Scientist: The target is L-dopachrome isomerase from Acari, possibly just one domain of it. Its sequence is: MPVFVVNTNVKDVPKDFKQLATEAVAKSLGKPVSYVAVQVNAGQNLSFGGTDEPAALCDLTSIGALSVESNKKHSKALMNLLEKQLGVSSQRVYISFHNLNKADIGFSGTTFDDLM

The starting design is a 73-residue minibinder: SEEEREDYERREGLKEALKSFPELLAEYQYFQRKHERLYESGEISKEEYRARMKILDDYYEPEYEEKKRQAEQ

Here is the predicted structure of the unmutated complex.
């Protein structure tokens, strides 16, 4: 049920980035890859610290697997991904973490509160 | 079928492991019984029942592993 959204001013995103991000999210959260969704919004008009150097504004949504300690691990893993694949320094990335209840995510015509 | 036997064995192993965390087991069994009732009543197909049970197993297995990790600290 994880959703990872990347908004970046980087224009050239590797074609396999969504696959690599899916694997990184799944590994970091301990969730199957088949439940991970990834969206990349490249070439966005954004700044960080008042400059236009490469940057990213990210969201990671999950039903659980998000905590003070876990989020430190996720931040490290996902910022390594962004630096390696997009050339964005970890000093120019914010990741917002959204720990949702099962009832807050719809799937299969219902919510995960109905499914699990 | 062989796939059904593998699913059954995985599920039984998970339920045995969940006994160490009774609140997780109770949640798991609530949904297992719910999905069984829906299938037995004809409200969902066998394919949909199997999909729901896979989602359930895929969710609670990592939940067990996390609870186990926390308890070992």

How does it sit?

Colleague: Its second and third helices gather around the target's C-terminal end. From helix 2, Phe31 packs against the target's Leu115 and Met116, Lys34 pairs with Asp114, and His35 holds Leu115. From helix 3, Arg52 also pairs with Asp114, while Ile55, Leu56, Tyr59 and Tyr60 surround Met116 and Asp58 reaches the target's Tyr35. These structures, like every change in binding we discuss, are predictions rather than measurements.

Scientist: Each trial mutates the binder and compares it with the reference, the best design so far. What does F31H do?

Colleague: Predicted affinity falls. Phe31 lies against the target's Leu115 and Met116, and with histidine the binder has no reliable pose. A smaller, more polar ring probably suits those greasy side chains less well.

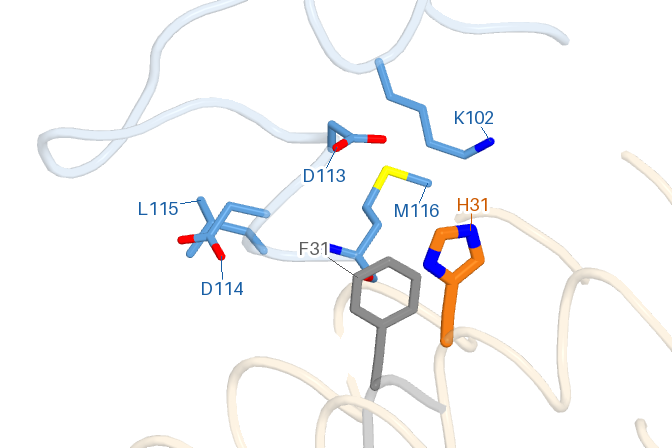
F31H near the target's Asp113, Leu115 and Met116, with the old side chain gray, the new one orange and target residues blue. The close-ups each come from a single predicted structure, whose polar contacts are dashed; a bond that most other predictions lack is treated as absent in the text.

Scientist: And R52K, in helix 3?

Colleague: Computed binding goes down sharply. Arg52 forms a salt bridge with the target's Asp114 and rests on Leu115, whereas the lysine variant cannot be placed with confidence. The charge is unchanged, so arginine's reach and broad, flat tip may be what matters.

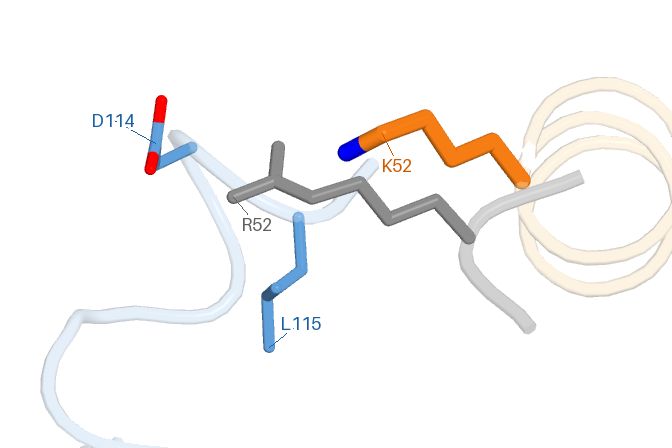
R52K beside the target's Asp114 and Leu115.

Scientist: What about F31Y?

Colleague: Predicted binding is stronger, and this becomes the reference. Tyrosine keeps the packing on the target's Leu115 and Met116, adds packing on Asp113, and hydrogen-bonds to the Asp113 backbone. The likely gain is a hydroxyl that finds a partner while the ring goes on covering nonpolar surface.

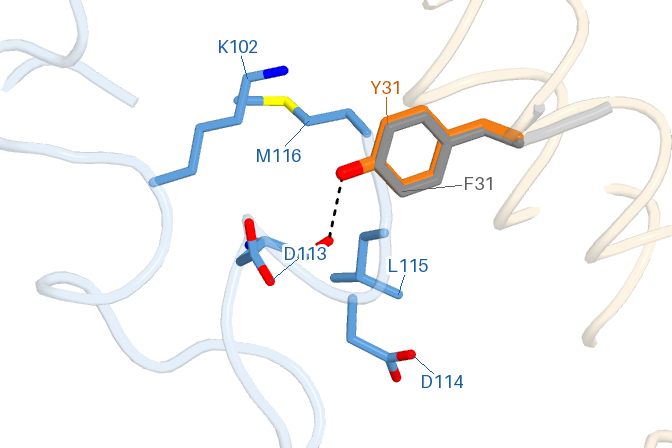
F31Y with the target's Asp113, Leu115 and Met116.

Scientist: How does Y31L compare with that?

Colleague: It is far inferior by the score, and no dependable pose emerges. Leucine is hydrophobic, but it has neither the flat ring that covers the target's Leu115 and Met116 nor a hydroxyl for Asp113. Greasiness alone seems insufficient.

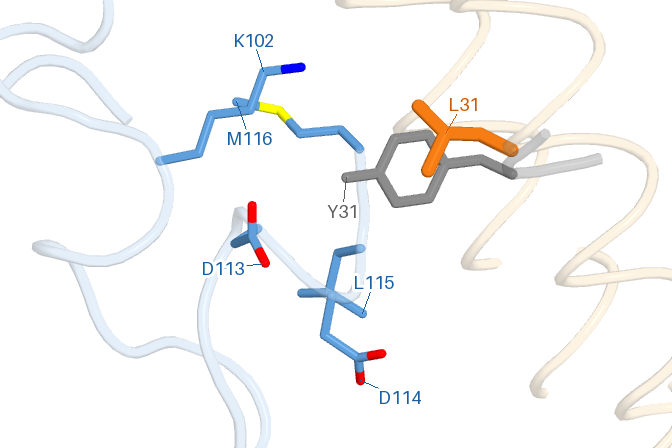
Y31L near the target's Asp113, Leu115 and Met116.

Scientist: What happens with I55Q?

Colleague: It is predicted to destabilize the complex greatly. In the reference, Ile55 nestles among the target's Tyr35, Phe107, Phe112, Leu115 and Met116. With glutamine the placement becomes uncertain, plausibly because a polar amide is costly to bury in such a hydrophobic patch.

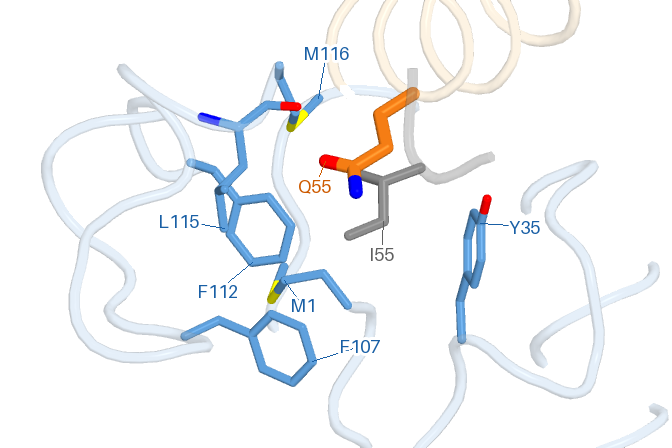
I55Q among the target's Tyr35, Phe107, Phe112, Leu115 and Met116.

Scientist: And Y59F?

Colleague: Predicted affinity falls steeply, and the pose is no longer trustworthy. Tyr59 packs on the target's Lys102 and Met116, but makes no hydrogen bond to the target. The contacts therefore don't explain why removing its hydroxyl costs so much.

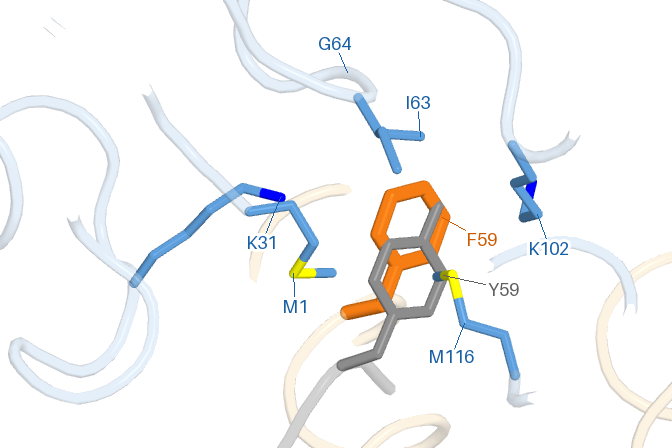
Y59F near the target's Lys102 and Met116.

Scientist: What does K34N do in helix 2?

Colleague: Predicted binding is much weaker. Lys34 grips the target's Asp114 through a salt bridge and a hydrogen bond to its backbone. The asparagine variant has no convincing pose, and a short, neutral side chain presumably cannot take over that job.

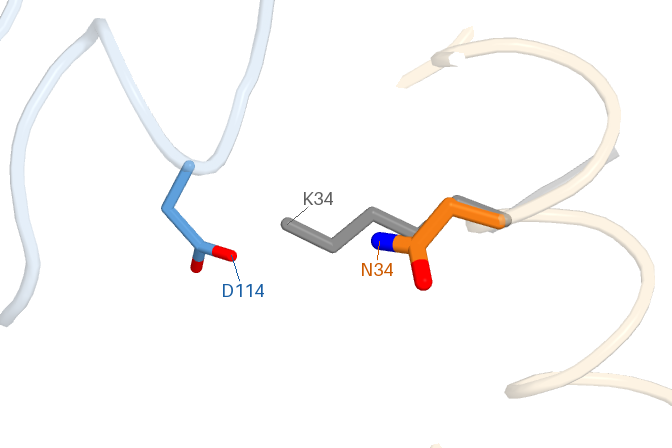
K34N beside the target's Asp114, with the variant laid onto the earlier design's pose.

Scientist: What about its neighbour, with H35D?

Colleague: Computed binding goes down. The binder's His35 packs on the target's Leu115 and hydrogen-bonds to its backbone, while aspartate makes no lasting contact. It is probably too short, and it brings negative charge toward an already acidic stretch of the target.

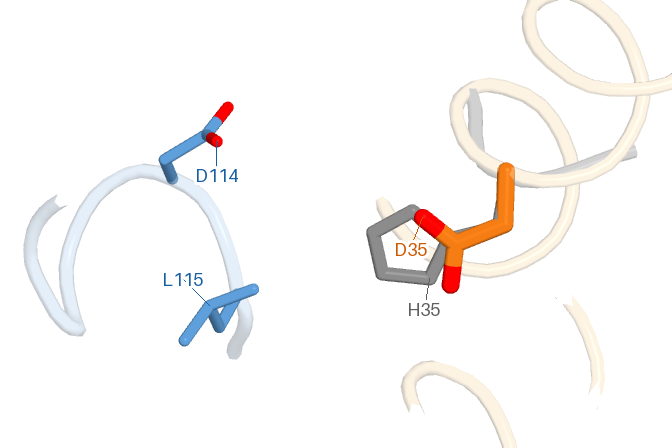
H35D next to the target's Asp114 and Leu115.

Scientist: How does Y60F fare?

Colleague: By the score it is greatly inferior, with the binder's position left in doubt. Tyr60 hydrogen-bonds to the target's Lys102 and to the backbone of Met116. Phenylalanine keeps the ring without the hydroxyl, which suggests that this polar group helps anchor the binder.

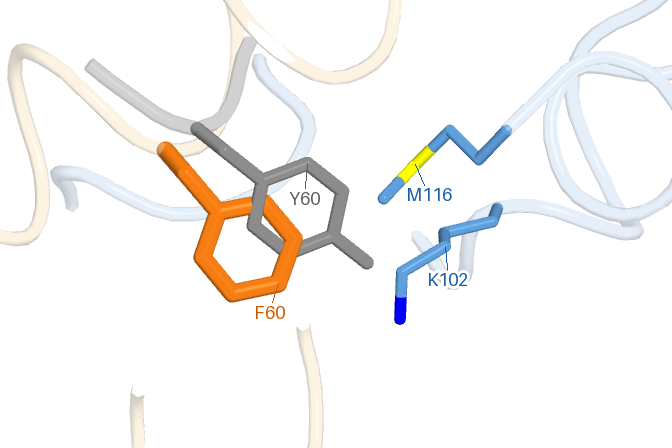
Y60F with the target's Lys102 and Met116.

Scientist: And Y59A?

Colleague: Predicted affinity is about the same, so the reference stays. Alanine still touches the target's Met116 but no longer Lys102. The binder's Ile55 also loses Phe112 and Met116, and Tyr60 loses its bond to Lys102. Evidently a ring isn't essential at 59, though the contacts don't tell us why alanine is tolerated and phenylalanine is not.

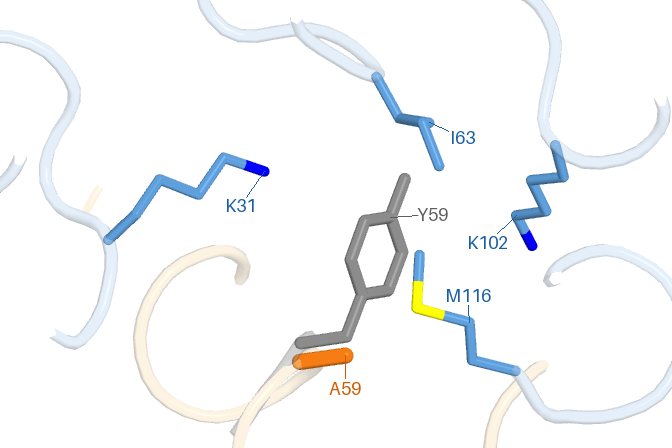
Y59A near the target's Lys102 and Met116.

Scientist: What comes of L56V?

Colleague: Computed binding drops a long way. Leu56 presses against the target's Met116, and the valine variant has no well-supported pose. Valine is shorter and branches close to the backbone, so it may both fall short of the methionine and sit less comfortably in the helix.

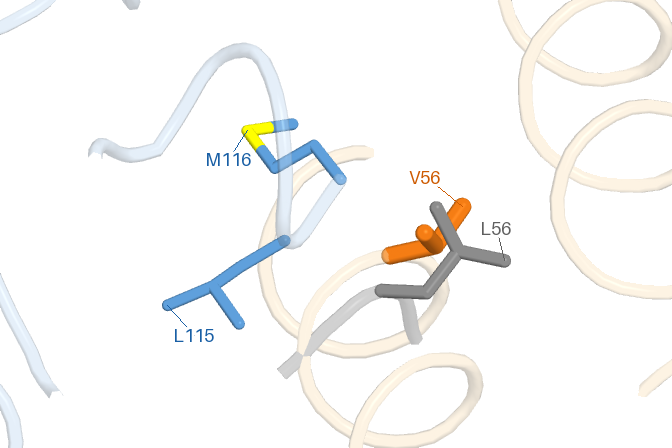
L56V beside the target's Leu115 and Met116.

Scientist: What does K34E give?

Colleague: Predicted binding is weaker. Glutamate makes no stable contact where lysine held the target's Asp114, and the binder's Arg52 trades its salt bridge with Asp114 for a backbone hydrogen bond. Both replacements at 34 remove a positive charge, which probably accounts for the losses. The contacts leave open why reversing it does less harm than asparagine.

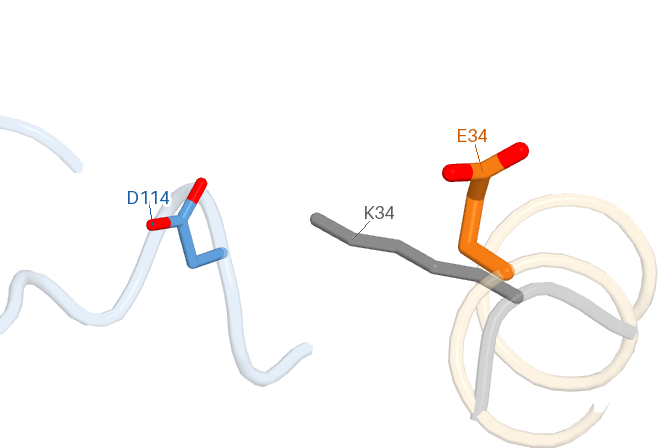
K34E beside the target's Asp114.

Scientist: And H35Y in the binder?

Colleague: That is predicted to destabilize the complex severely, and no credible pose remains. Tyrosine may be too long to reproduce histidine's packing and backbone bond at the target's Leu115. Together with the aspartate result, this hints that the position needs a particular size and hydrogen-bonding geometry.

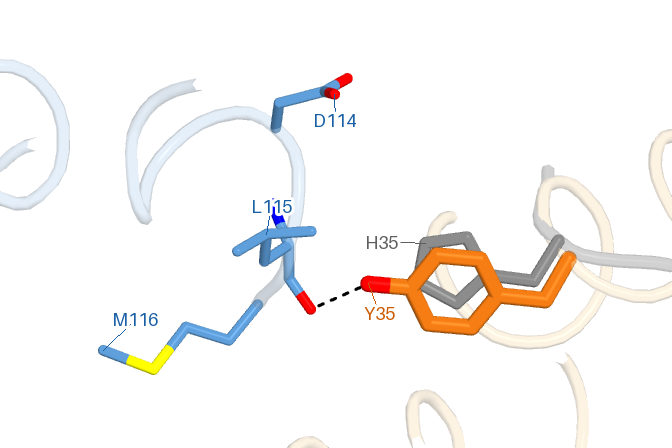
H35Y near the target's Asp114, Leu115 and Met116.

Scientist: What about Y59W?

Colleague: Predicted affinity rises, making this the new reference. Tryptophan keeps the packing on the target's Lys102 and Met116 and extends it to Met1, Lys31 and Ile63. The binder's Glu63 also gains a salt bridge with the target's Lys31, although Ile55 loses Phe112. The larger ring seems to reach surface that tyrosine leaves unused. Still, with alanine tolerated and phenylalanine not, size alone doesn't account for this position.

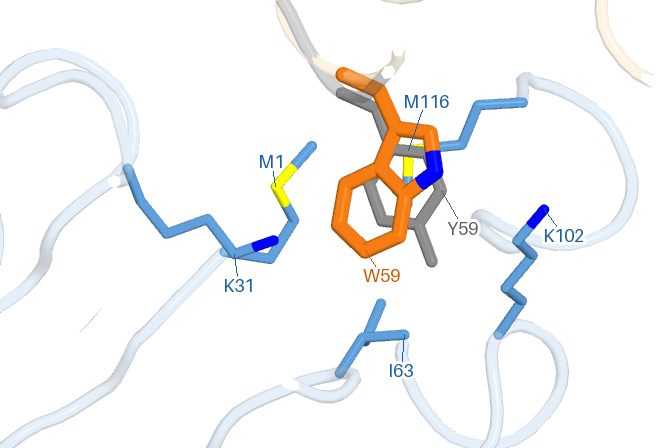
Y59W among the target's Met1, Lys31, Ile63, Lys102 and Met116.

Scientist: How does Y31H do on this reference?

Colleague: Computed binding goes down heavily. Histidine packs on the target's Met116 and bonds to its backbone, but gives up Asp113 and Leu115. The binder's Lys34 and Arg52 gain backbone hydrogen bonds, yet Lys34 loses its salt bridge, Trp59 leaves the target's Lys31, and Tyr60 loses its bond to Met116. The new hydrogen bonds apparently don't repay the disruption.

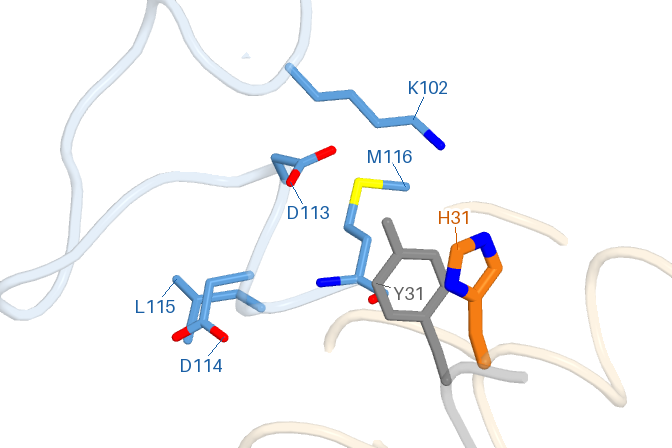
Y31H with the target's Asp113, Asp114, Leu115 and Met116.

Scientist: And Y31I?

Colleague: Predicted binding is far weaker. Of tyrosine's partners on the target, isoleucine keeps only Met116. The bond from the binder's Tyr60 to Met116 also goes, as does Glu63's salt bridge with the target's Lys31. Taken together, the variants at binder position 31 point to a need for a six-membered aromatic ring, preferably with a hydroxyl.

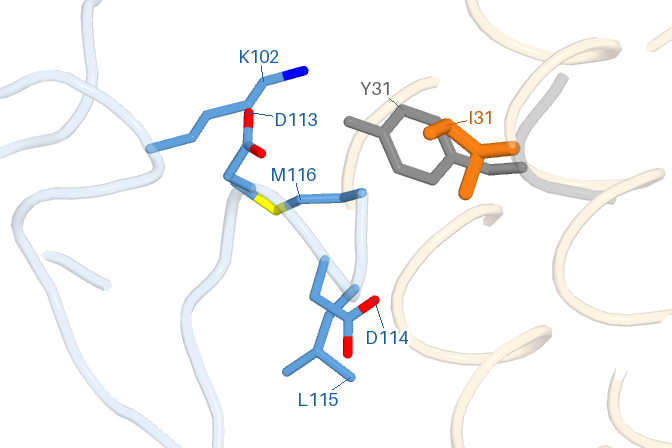
Y31I near the target's Asp113, Leu115 and Met116.

Scientist: What does A51M do in helix 3?

Colleague: It is predicted to stabilize the complex, and it is carried forward as the reference. Ala51 has no persistent contact with the target, while methionine just brushes Phe107 and Ser108. A long, flexible side chain might cover a little more surface there, but such light contact doesn't fully explain the gain.

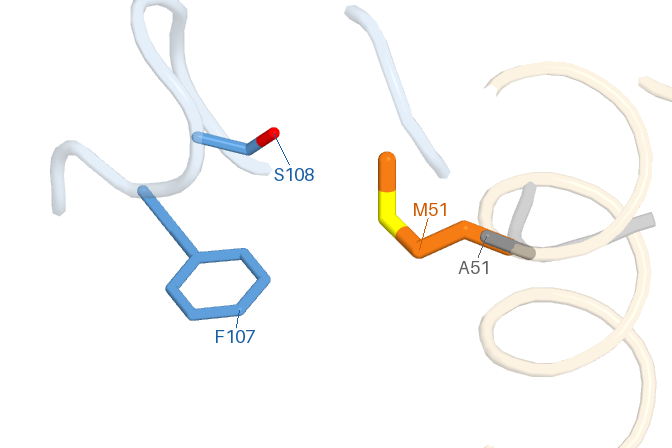
A51M beside the target's Phe107 and Ser108.

Scientist: What about K54R?

Colleague: Computed binding is essentially unchanged, and the reference stands. Lysine and arginine both only graze the target's Tyr35, though the binder's Tyr31 loses its packing on Asp113. This looks like a peripheral position where either positive side chain serves.

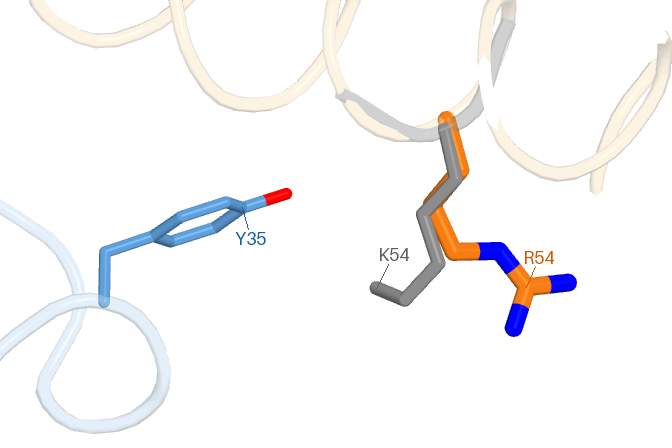
K54R next to the target's Tyr35.

Scientist: And D58S?

Colleague: Predicted affinity falls substantially. Asp58 packs on the target's Tyr35 and hydrogen-bonds to it, whereas serine keeps only the packing. The binder's Tyr31 again loses its packing on Asp113, but that also happens with K54R at no clear cost. The missing hydrogen bond is thus the likelier cause.

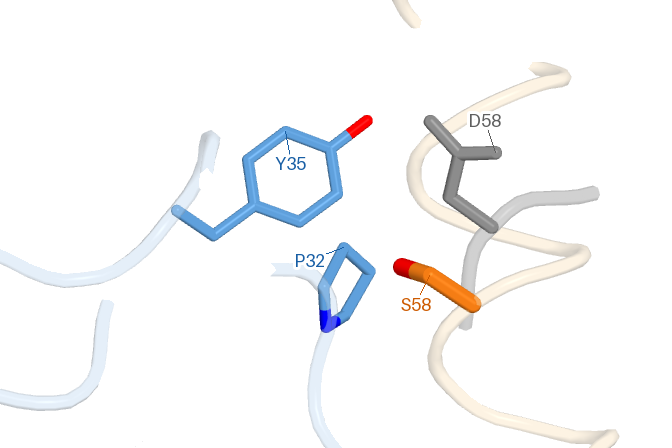
D58S near the target's Pro32 and Tyr35.

Scientist: Which design comes out best overall?

Colleague: The one carrying F31Y, Y59W and A51M. It is far superior to the start by the score, and its interface is predicted with confidence. Its sequence is: SEEEREDYERREGLKEALKSFPELLAEYQYYQRKHERLYESGEISKEEYRMRMKILDDWYEPEYEEKKRQAEQ

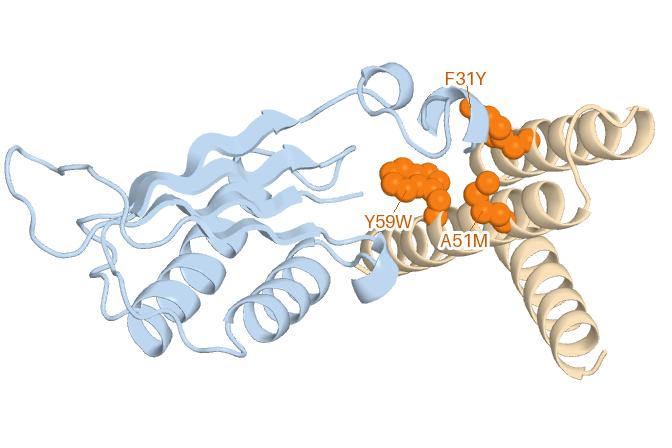
The whole final complex, with the target pale blue, the binder pale orange and the side chains that differ from the start as orange spheres.

Scientist: So what does this target want from a binder?

Colleague: The predictions favor a close, mixed polar and hydrophobic hold on the target's last residues, Asp113 through Met116. Tyrosine at binder position 31 covers Leu115 and Met116 while bonding to the Asp113 backbone. Lys34 and Arg52 supply positive charge to Asp114. His35 and Tyr60 hydrogen-bond to the backbones of Leu115 and Met116, and Ile55 and Leu56 provide hydrophobic packing.

Around that core, they favor aspartate at binder position 58 to bond with the target's Tyr35, and tryptophan at 59 to reach the target's Met1, Lys31 and Ile63, with the binder's Glu63 pairing with that lysine. Methionine is preferred to alanine at 51, for less clear reasons, and 54 accepts lysine or arginine.

In the binder, the predictions argue against histidine or aliphatic residues at 31, losing the positive charge at 34, aspartate or tyrosine at 35, a polar residue at 55 and serine at 58. Even conservative-looking swaps can be costly: lysine at 52, valine at 56 and phenylalanine at 59 or 60 all greatly weaken predicted binding.